# Design review: a minibinder for a Xylaria glutamine amidotransferase domain

The target is a glutamine amidotransferase domain-containing protein from Xylaria; the sequence used may be one domain of it. Enzymes of this family typically use a catalytic cysteine to release ammonia from glutamine.

Target sequence: MVLDYPHKKLLGICWGHQTISSVFGGKLVDAAVPEMGVASVKLTNHGRAFFHEAAASETFNLQQHHRREVAAAPFGFVSLAQSNQCFLSESNAILTFQGHPEKDSETARLRLHDSMRWFGFDALSDEKAWAQLEMLINTPHDGEMVWRRVFEWVREPYSETGATQQKAALALAEKASKM

The site combines an edge strand, K8 to I13, with helical surfaces around E102 to R111 and G143 to R155. It mixes greasy residues (L11, I13, W147, F151, V154) with charged ones (K8, K103, R111, E144, E152).

The binder is a 72-residue minibinder.

Starting design: DDDFIIRDDFFDVVIEVYPIDDDHPVLEIKVGDRELFVLGSFDFSPHDSDEVYYIVVSFLFRFLRRELKESS

The two are predicted to dock like this:
Amino acid sequence: MVLDYPHKKLLGICWGHQTISSVFGGKLVDAAVPEMGVASVKLTNHGRAFFHEAAASETFNLQQHHRREVAAAPFGFVSLAQSNQCFLSESNAILTFQGHPEKDSETARLRLHDSMRWFGFDALSDEKAWAQLEMLINTPHDGEMVWRRVFEWVREPYSETGATQQKAALALAEKASKM
Amino acid sequence: DDDFIIRDDFFDVVIEVYPIDDDHPVLEIKVGDRELFVLGSFDFSPHDSDEVYYIVVSFLFRFLRRELKESS
């Protein structure tokens, strides 16, 4: 749908990152350690070219809140970050993040108690674990820098060559999923 | 006609939210003739009331308004 409408772009965040990746032939697994709180996103060479404001540092910080991760990259995407944390489609129409640029520390804290239980932490007996998560959640994050780049990207044209490749990648992914 | 709409007539920005399911909304952001669809987990679980959802959408709206004002 979005690939056929050059004025429309798709952004995937967390569940959306995983869902888009799966549609294009990516593989999901349970993370070895569920992530909550701010973590560093380390850029690839393509990521440095894309995220101008983070090119020199080669990294930016995002809130994390997930138990699953992408283990195999989707077809037709370029990885902008190490560990499958950020993908850009070859069409320039789809951008995804495992992290949450929309979450500040206040938003991240609202679900802290339930999230710890959901991820298997014993929140009732581990005051140190709570304190450590509070510190991670309150660590400065780069959500606003990410949103600045996203809204610049929204105005960029599609790549026509990349769009053809993206449609072929989708067909390949659909064939692979039936195997 | 959507479940939740935020509009800023000064900057011609519309944020619409409609669910795919209870936990996975689609956020549509329109800026001029450009549209961005956001597929993500904005964490609308039963323990995060409509207030948490409103806080997240309001943060994005305030951010967008500030960025558009600074670019004009």

In the starting model, binder strand 4 (residues 34 to 39) pairs with the target's edge strand, while binder helix 1 lies against the target's helices. Everything here is computed, not measured: structures are modelled, and the effect of each change is inferred from how a structure prediction model rates the interface. Whether any of these designs really binds is unknown.

## F37T + F59Y + L64F + R66H

Relative to the working design, here the starting one, F37T + F59Y + L64F + R66H is predicted to weaken the association with the target. In strand 4, F37 packs on target K8 and its backbone pairs with K9 and L11. On the helix, F59 only grazes E102 and E144, L64 packs on F151, and R66 forms a salt bridge with E144. The model no longer places the variant reliably, so its new contacts can't be read. One likely factor is that threonine offers K8 much less surface than phenylalanine. The working design stays.

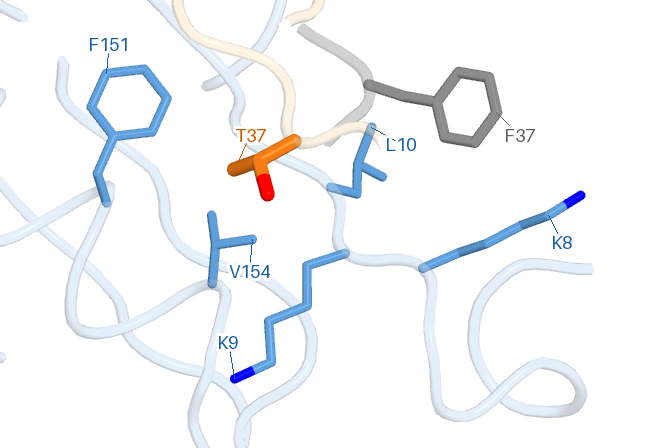
F37T in the binder, with target residues K8, K9, L10, F151 and V154; old side chain gray, new one orange, target blue. Only one of the repeated predictions is pictured each time, with dashes for its possible hydrogen bonds; the text follows the consensus of the predictions, so the two can differ.

## L36H + F42L + H47N + F63M

L36H + F42L + H47N + F63M versus the working design: the predicted binding advantage lies with the working design. L36, in strand 4, packs on target K9 and V154; F42, in the following loop, packs on E102; F63, on the helix, covers E144, W147, R148 and F151. H47, another loop residue, has no steady contact to lose. The variant's placement is uncertain. Histidine is more polar than leucine, which probably suits the V154 side of the site poorly. The change is dropped.

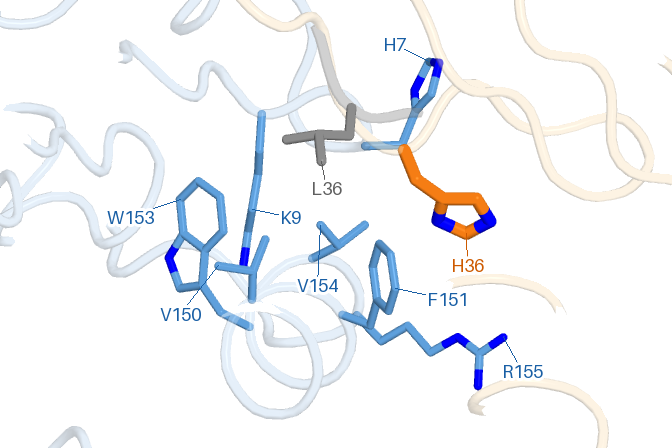
L36H in the binder, with target residues H7, K9, V150, F151, W153, V154 and R155.

## R34K + L36M + L60Q + E67D

Once R34K + L36M + L60Q + E67D is in the sequence, predicted affinity is about the same. The pose shifts. K34 keeps R34's packing on target V154 and adds R155, while M36 keeps K9 and V154 and adds L11, V150 and F151. On the helix, Q60 gives up W147 for a faint touch on E144, and D67 loses the packing E67 had on R148. Binder V13 gains F151, but E35 loses its backbone bond with H7. Gains and losses may roughly cancel. The working design is kept.

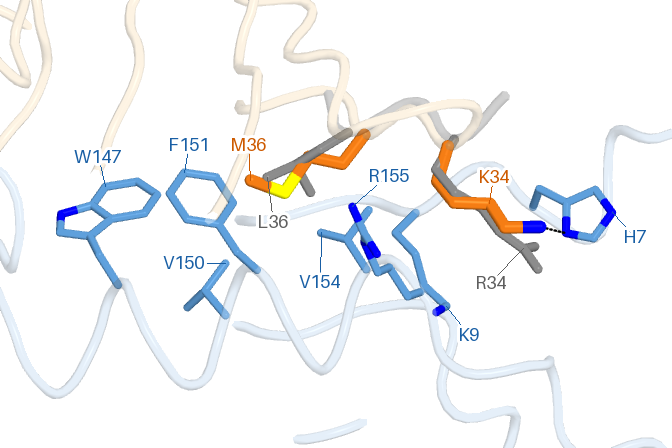
L36M and R34K in the binder, with target residues H7, K9, W147, V150, F151, V154 and R155.

## L36D + F37E + V38F + L60V

Here L36D + F37E + V38F + L60V lowers predicted binding. Three neighbors in strand 4 change at once: L36 (on target K9 and V154), F37 (on K8) and V38 (on L11 and I13). L60, on the helix, packs on W147. No dependable arrangement emerges for the variant. Putting a charge at 36, where an apolar side chain meets V154, is a plausible cause, though the set doesn't isolate it. The working design is unchanged.

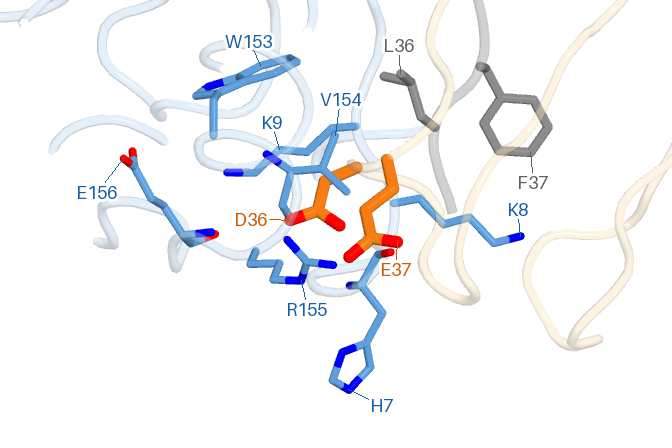
L36D and F37E in the binder, with target residues H7, K8, K9, W153, V154, R155 and E156.

## L36F + L39F + H47K + F63L

Carrying L36F + L39F + H47K + F63L, the binder is, in relation to the working design, impaired in predicted binding. L39, at the end of strand 4, pairs through its backbone with target L11 and I13 and packs on W15, G16, T19 and I20. L36 packs on K9 and V154, F63 on the W147 and F151 surface, and H47 on nothing steady. The variant's pose is unreliable. All these residues stay apolar except 47, so polarity is an unlikely explanation; phenylalanine may simply be too bulky at 36 or 39. The variant is set aside.

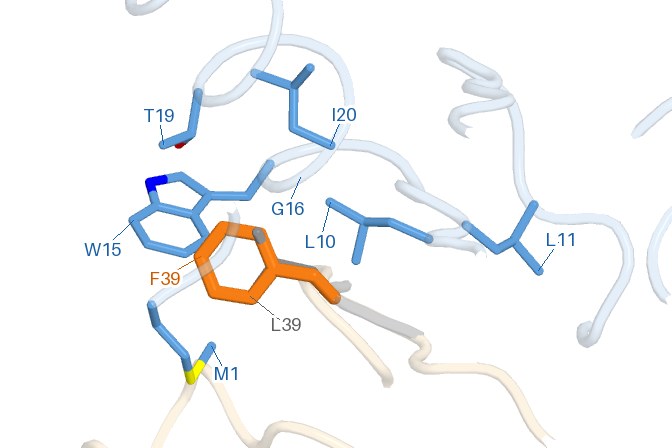
L39F in the binder, with target residues M1, L10, L11, W15, G16, T19 and I20.

## R34N + F63E

The R34N + F63E variant is predicted to bind the target better, and it becomes the working design. N34 only brushes target H7, V154 and R155, where R34 packed on V154. E63 keeps its packing on E144 but loses W147, R148 and F151, and it places like charges close together. Elsewhere, binder I55 reaches E106, and E67 reaches F151 while sitting near the like-charged E152. These contacts don't explain the gain.

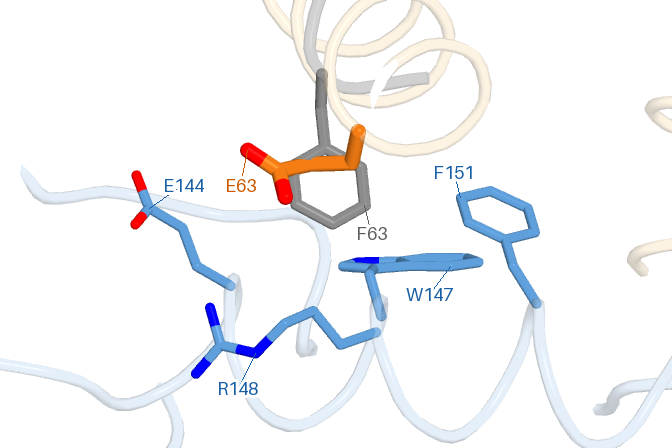
F63E in the binder, with target residues E144, W147, R148 and F151.

## N34S + S41D + F59Y + L60E

Relative to the working design, N34S + S41D + F59Y + L60E is predicted to weaken the association with the target. N34 has only slight contacts. S41, in the loop, packs on target C14 and W15; on the helix, F59 packs on E144 and W147, and L60 on W147. The model can't settle the variant's pose. A charged glutamate is probably a poor replacement for leucine against W147. The working design stands.

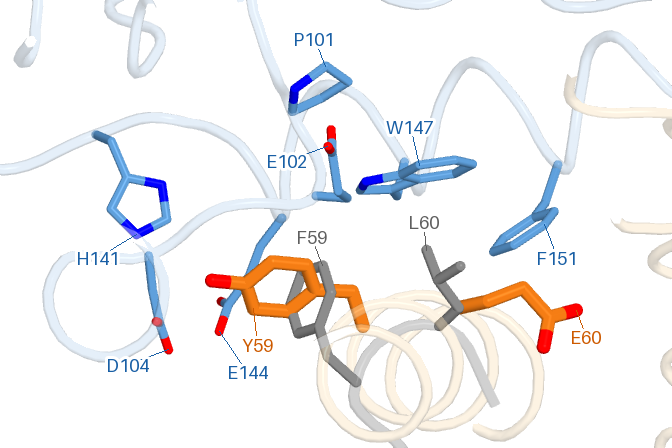
F59Y and L60E in the binder, with target residues P101, E102, D104, H141, E144, W147 and F151.

## D33K + E35D + L60K + S71F

D33K + E35D + L60K + S71F versus the working design: the predicted binding advantage stays with the working design. D33 barely meets target H7. E35 bonds through its backbone with H7 and K9, and its side chain forms a salt bridge with K8. L60 packs on W147, and S71, late in the helix, hydrogen-bonds to R155. The variant has no trustworthy pose. Lysine at 60 probably has the same drawback as glutamate there: a charge in place of an apolar contact. Nothing is carried forward.

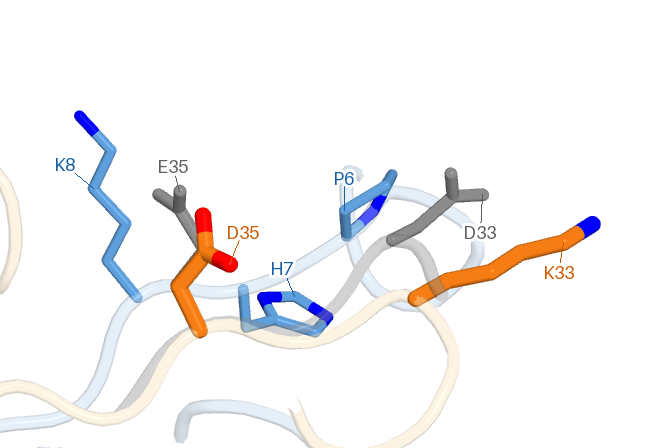
E35D and D33K in the binder, with target residues P6, H7 and K8.

## F37Y + G40A + F59Y + E67F

Once F37Y + G40A + F59Y + E67F is in the sequence, predicted affinity is higher, and this variant becomes the working design. Y37 keeps both the packing on target K8 and the backbone pairing with K9 and L11. A40, in the loop, now packs on I13. Y59 keeps E144 and W147, adds E102 and gains a hydrogen bond to E144. F67 gives up a salt bridge with R155 but packs on F151 and E152. Tyrosine's hydroxyl at 59 likely helps, yet F59Y also appears in two weaker sets, so it is no guarantee by itself.

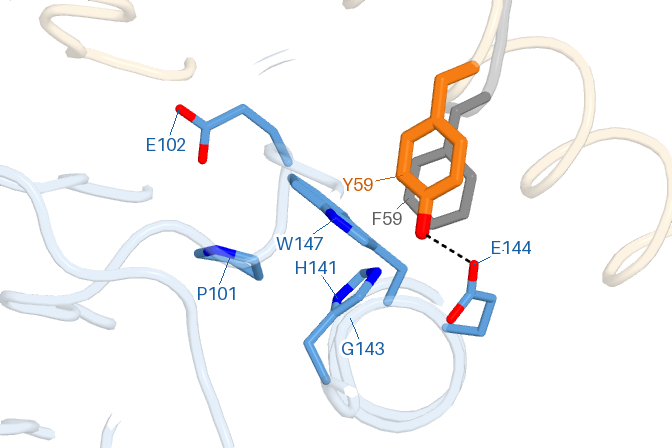
F59Y in the binder, with target residues P101, E102, H141, G143, E144 and W147.

## F42V + F44S

Here F42V + F44S lowers predicted binding. Both residues sit in the loop after strand 4. F42 packs on target E102 and its backbone bonds to K103; V42 keeps no steady contact. F44 moves from packing on H65 to S44 packing on W118. The smaller side chains probably hold this loop less well. The working design remains.

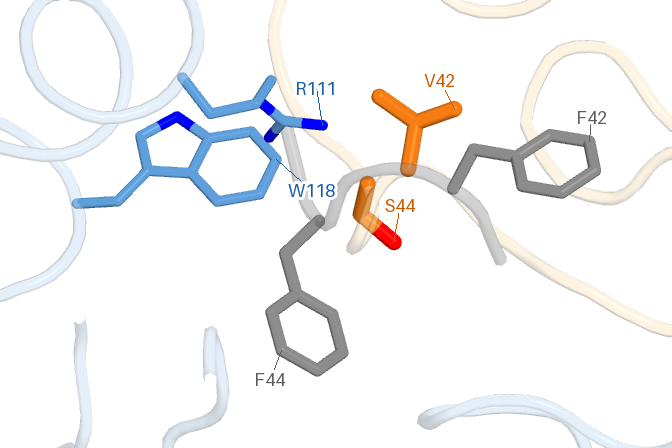
F44S and F42V in the binder, with target residues R111 and W118.

## N34W + A40V + F42R + F44Q

Carrying N34W + A40V + F42R + F44Q, the binder is, in relation to the working design, impaired in predicted binding. W34 packs on target H7, V154 and R155, where N34 had only R155, and V40 still packs on I13. In the loop, R42 loses E102 and the K103 backbone bond, and Q44 swaps H65 for a faint touch on W118. Binder L39 trades W15 for L10 and I20. The lost loop contacts may outweigh the gain at 34. The change is not kept.

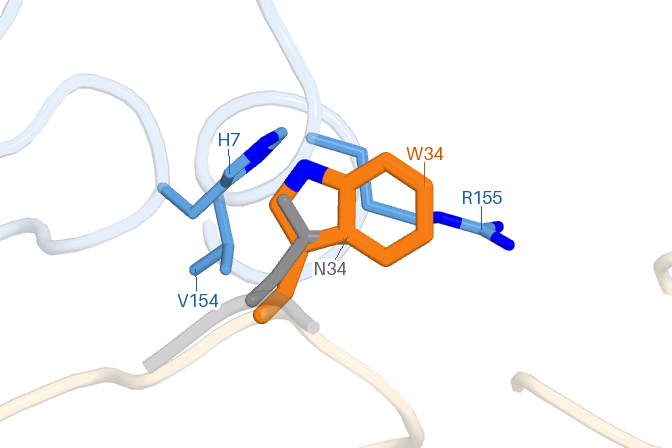
N34W in the binder, with target residues H7, V154 and R155.

## D33S + V38T + H47Y + V56I

The D33S + V38T + H47Y + V56I variant is predicted to bind the target much worse. V38 packs on target L11 and I13 from strand 4, and V56 on E102 from the helix. D33 and H47 have only faint contacts, with H7 and with R111 and D114. The variant's pose is not resolved with confidence. Threonine's polar hydroxyl probably fits badly between L11 and I13. The working design holds.

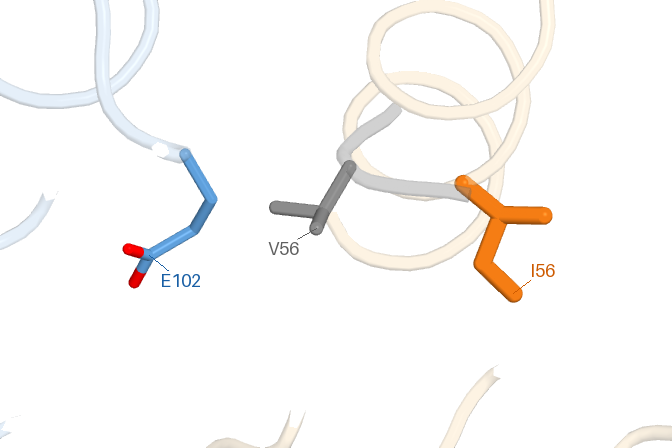
V56I in the binder, with target residue E102.

## N34Y + E35T + I55R + L64A

Relative to the working design, N34Y + E35T + I55R + L64A is predicted to strengthen the association with the target, and it is carried forward. Y34 packs on target H7, V154 and R155. T35 loses the salt bridge with K8 but keeps its backbone bonds with H7 and K9. On the helix, R55 packs on E106, and A64 still packs on F151. Binder Y18, I20 and V31 gain S177, A176 and F151, while A40 loses I13. Opposite charges at R55 and E106 likely contribute, though no single change is isolated.

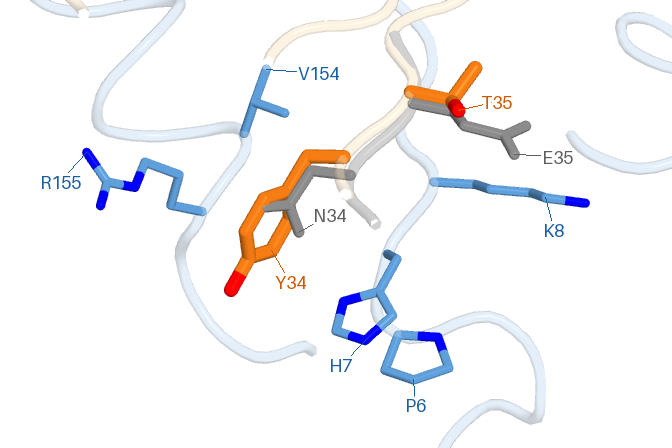
E35T and N34Y in the binder, with target residues P6, H7, K8, V154 and R155.

## Y37K + F44H + D48H + F67Q

Y37K + F44H + D48H + F67Q versus the working design: the predicted binding advantage is strongly with the working design. K37 keeps the backbone pairing with target K9 and L11 but loses Y37's packing on K8, A173, E174 and S177 and its hydrogen bond to E174. H44 swaps E102 for W118, H48 swaps a salt bridge with R111 for packing on L110, and Q67 loses E152 and R155 but gains R148. T35 gains K8, while Y18, I20 and V31 lose their recent contacts. Losing the aromatic ring at 37 is a likely contributor. The variant is rejected.

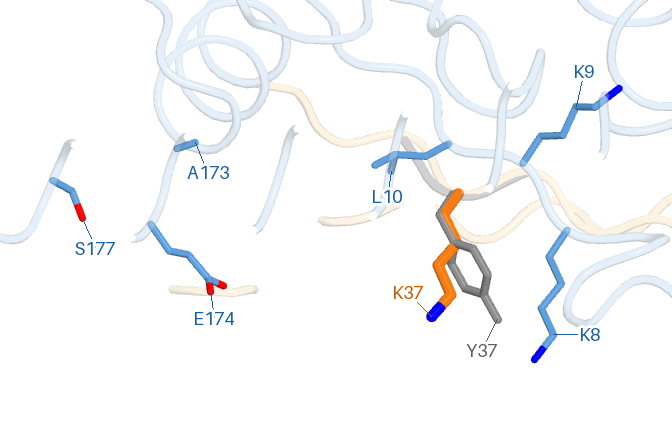
Y37K in the binder, with target residues K8, K9, L10, A173, E174 and S177.

## F42V + F44L + E51R + V52E

Once F42V + F44L + E51R + V52E is in the sequence, predicted affinity is higher, and the variant becomes the working design. E52, at the start of the helix, forms salt bridges with target K103 and R111, where V52 packed on L110 and R111. R51 only grazes L110, and L44 loses E102. V42 merely touches R111, but so did F42 in this pose, so little is given up there. R55 gains T107; I20, Y37 and D48 lose A176, E174 and the R111 salt bridge. An acid facing two basic residues is the likeliest help.

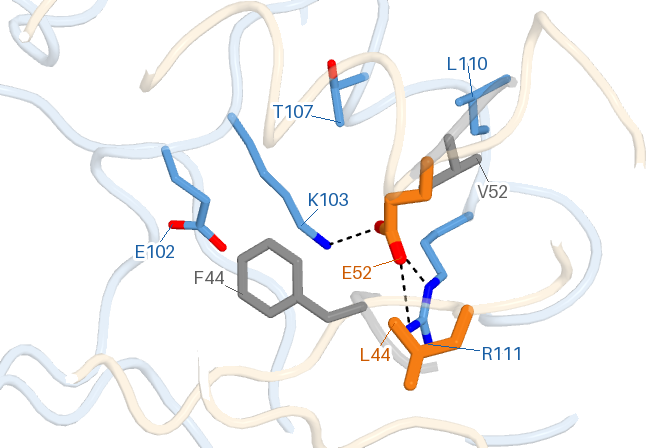
V52E and F44L in the binder, with target residues E102, K103, T107, L110 and R111.

## The overall best design

The variant carrying F42V + F44L + E51R + V52E is the best overall, and its predicted binding is far better than the starting design's. The model is confident of its interface.

Final design: DDDFIIRDDFFDVVIEVYPIDDDHPVLEIKVGDYTLYVLASVDLSPHDSDREYYRVVSYLFREARRFLKESS

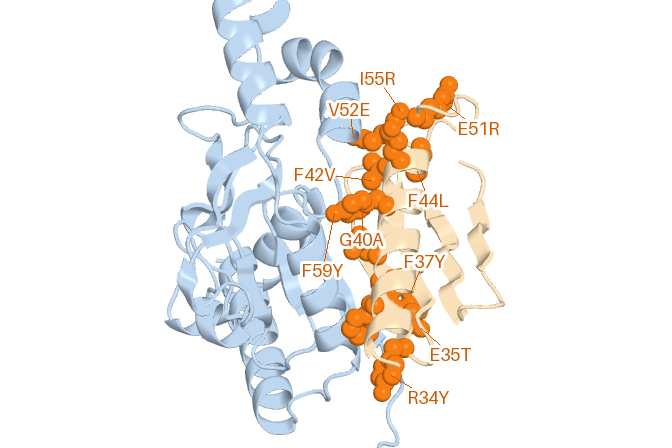
The whole final complex, target pale blue and binder pale orange, with side chains that differ from the start as orange spheres.

## What this target wants from a binder

The predictions favor a binder strand that pairs with the target's K8 to I13 edge, backed by a helix against E102 to R111 and E144 to R155. Most changes were tested in groups, so these lessons are leanings, not proofs.

In the strand, position 36 favors leucine: methionine comes in a neutral set, while histidine, aspartate and phenylalanine all come in weaker ones. Position 37 favors an aromatic ring over K8, since threonine, glutamate and lysine all accompany losses. V38 and L39 are best left as modest apolar residues against L11, I13 and I20. Position 34 is tolerant; tyrosine is in the best design, but tryptophan with similar contacts sits in a weaker set. At 35 the backbone pairing seems to matter more than the salt bridge, because threonine is accepted.

On the helix, L60 should stay apolar against W147, as charged replacements appear only in weaker sets. Tyrosine at 59 can bond to E144, and phenylalanine at 67 suits F151. Acid at 52 answers K103 and R111, and arginine at 55 sits well near E106 and T107. Glutamate at 63 is favored even though it lies beside E144, and the contacts don't say why.

Avoid charge or added polarity in the strand's apolar positions, and avoid stripping loop residue 42 while it still holds E102 and K103.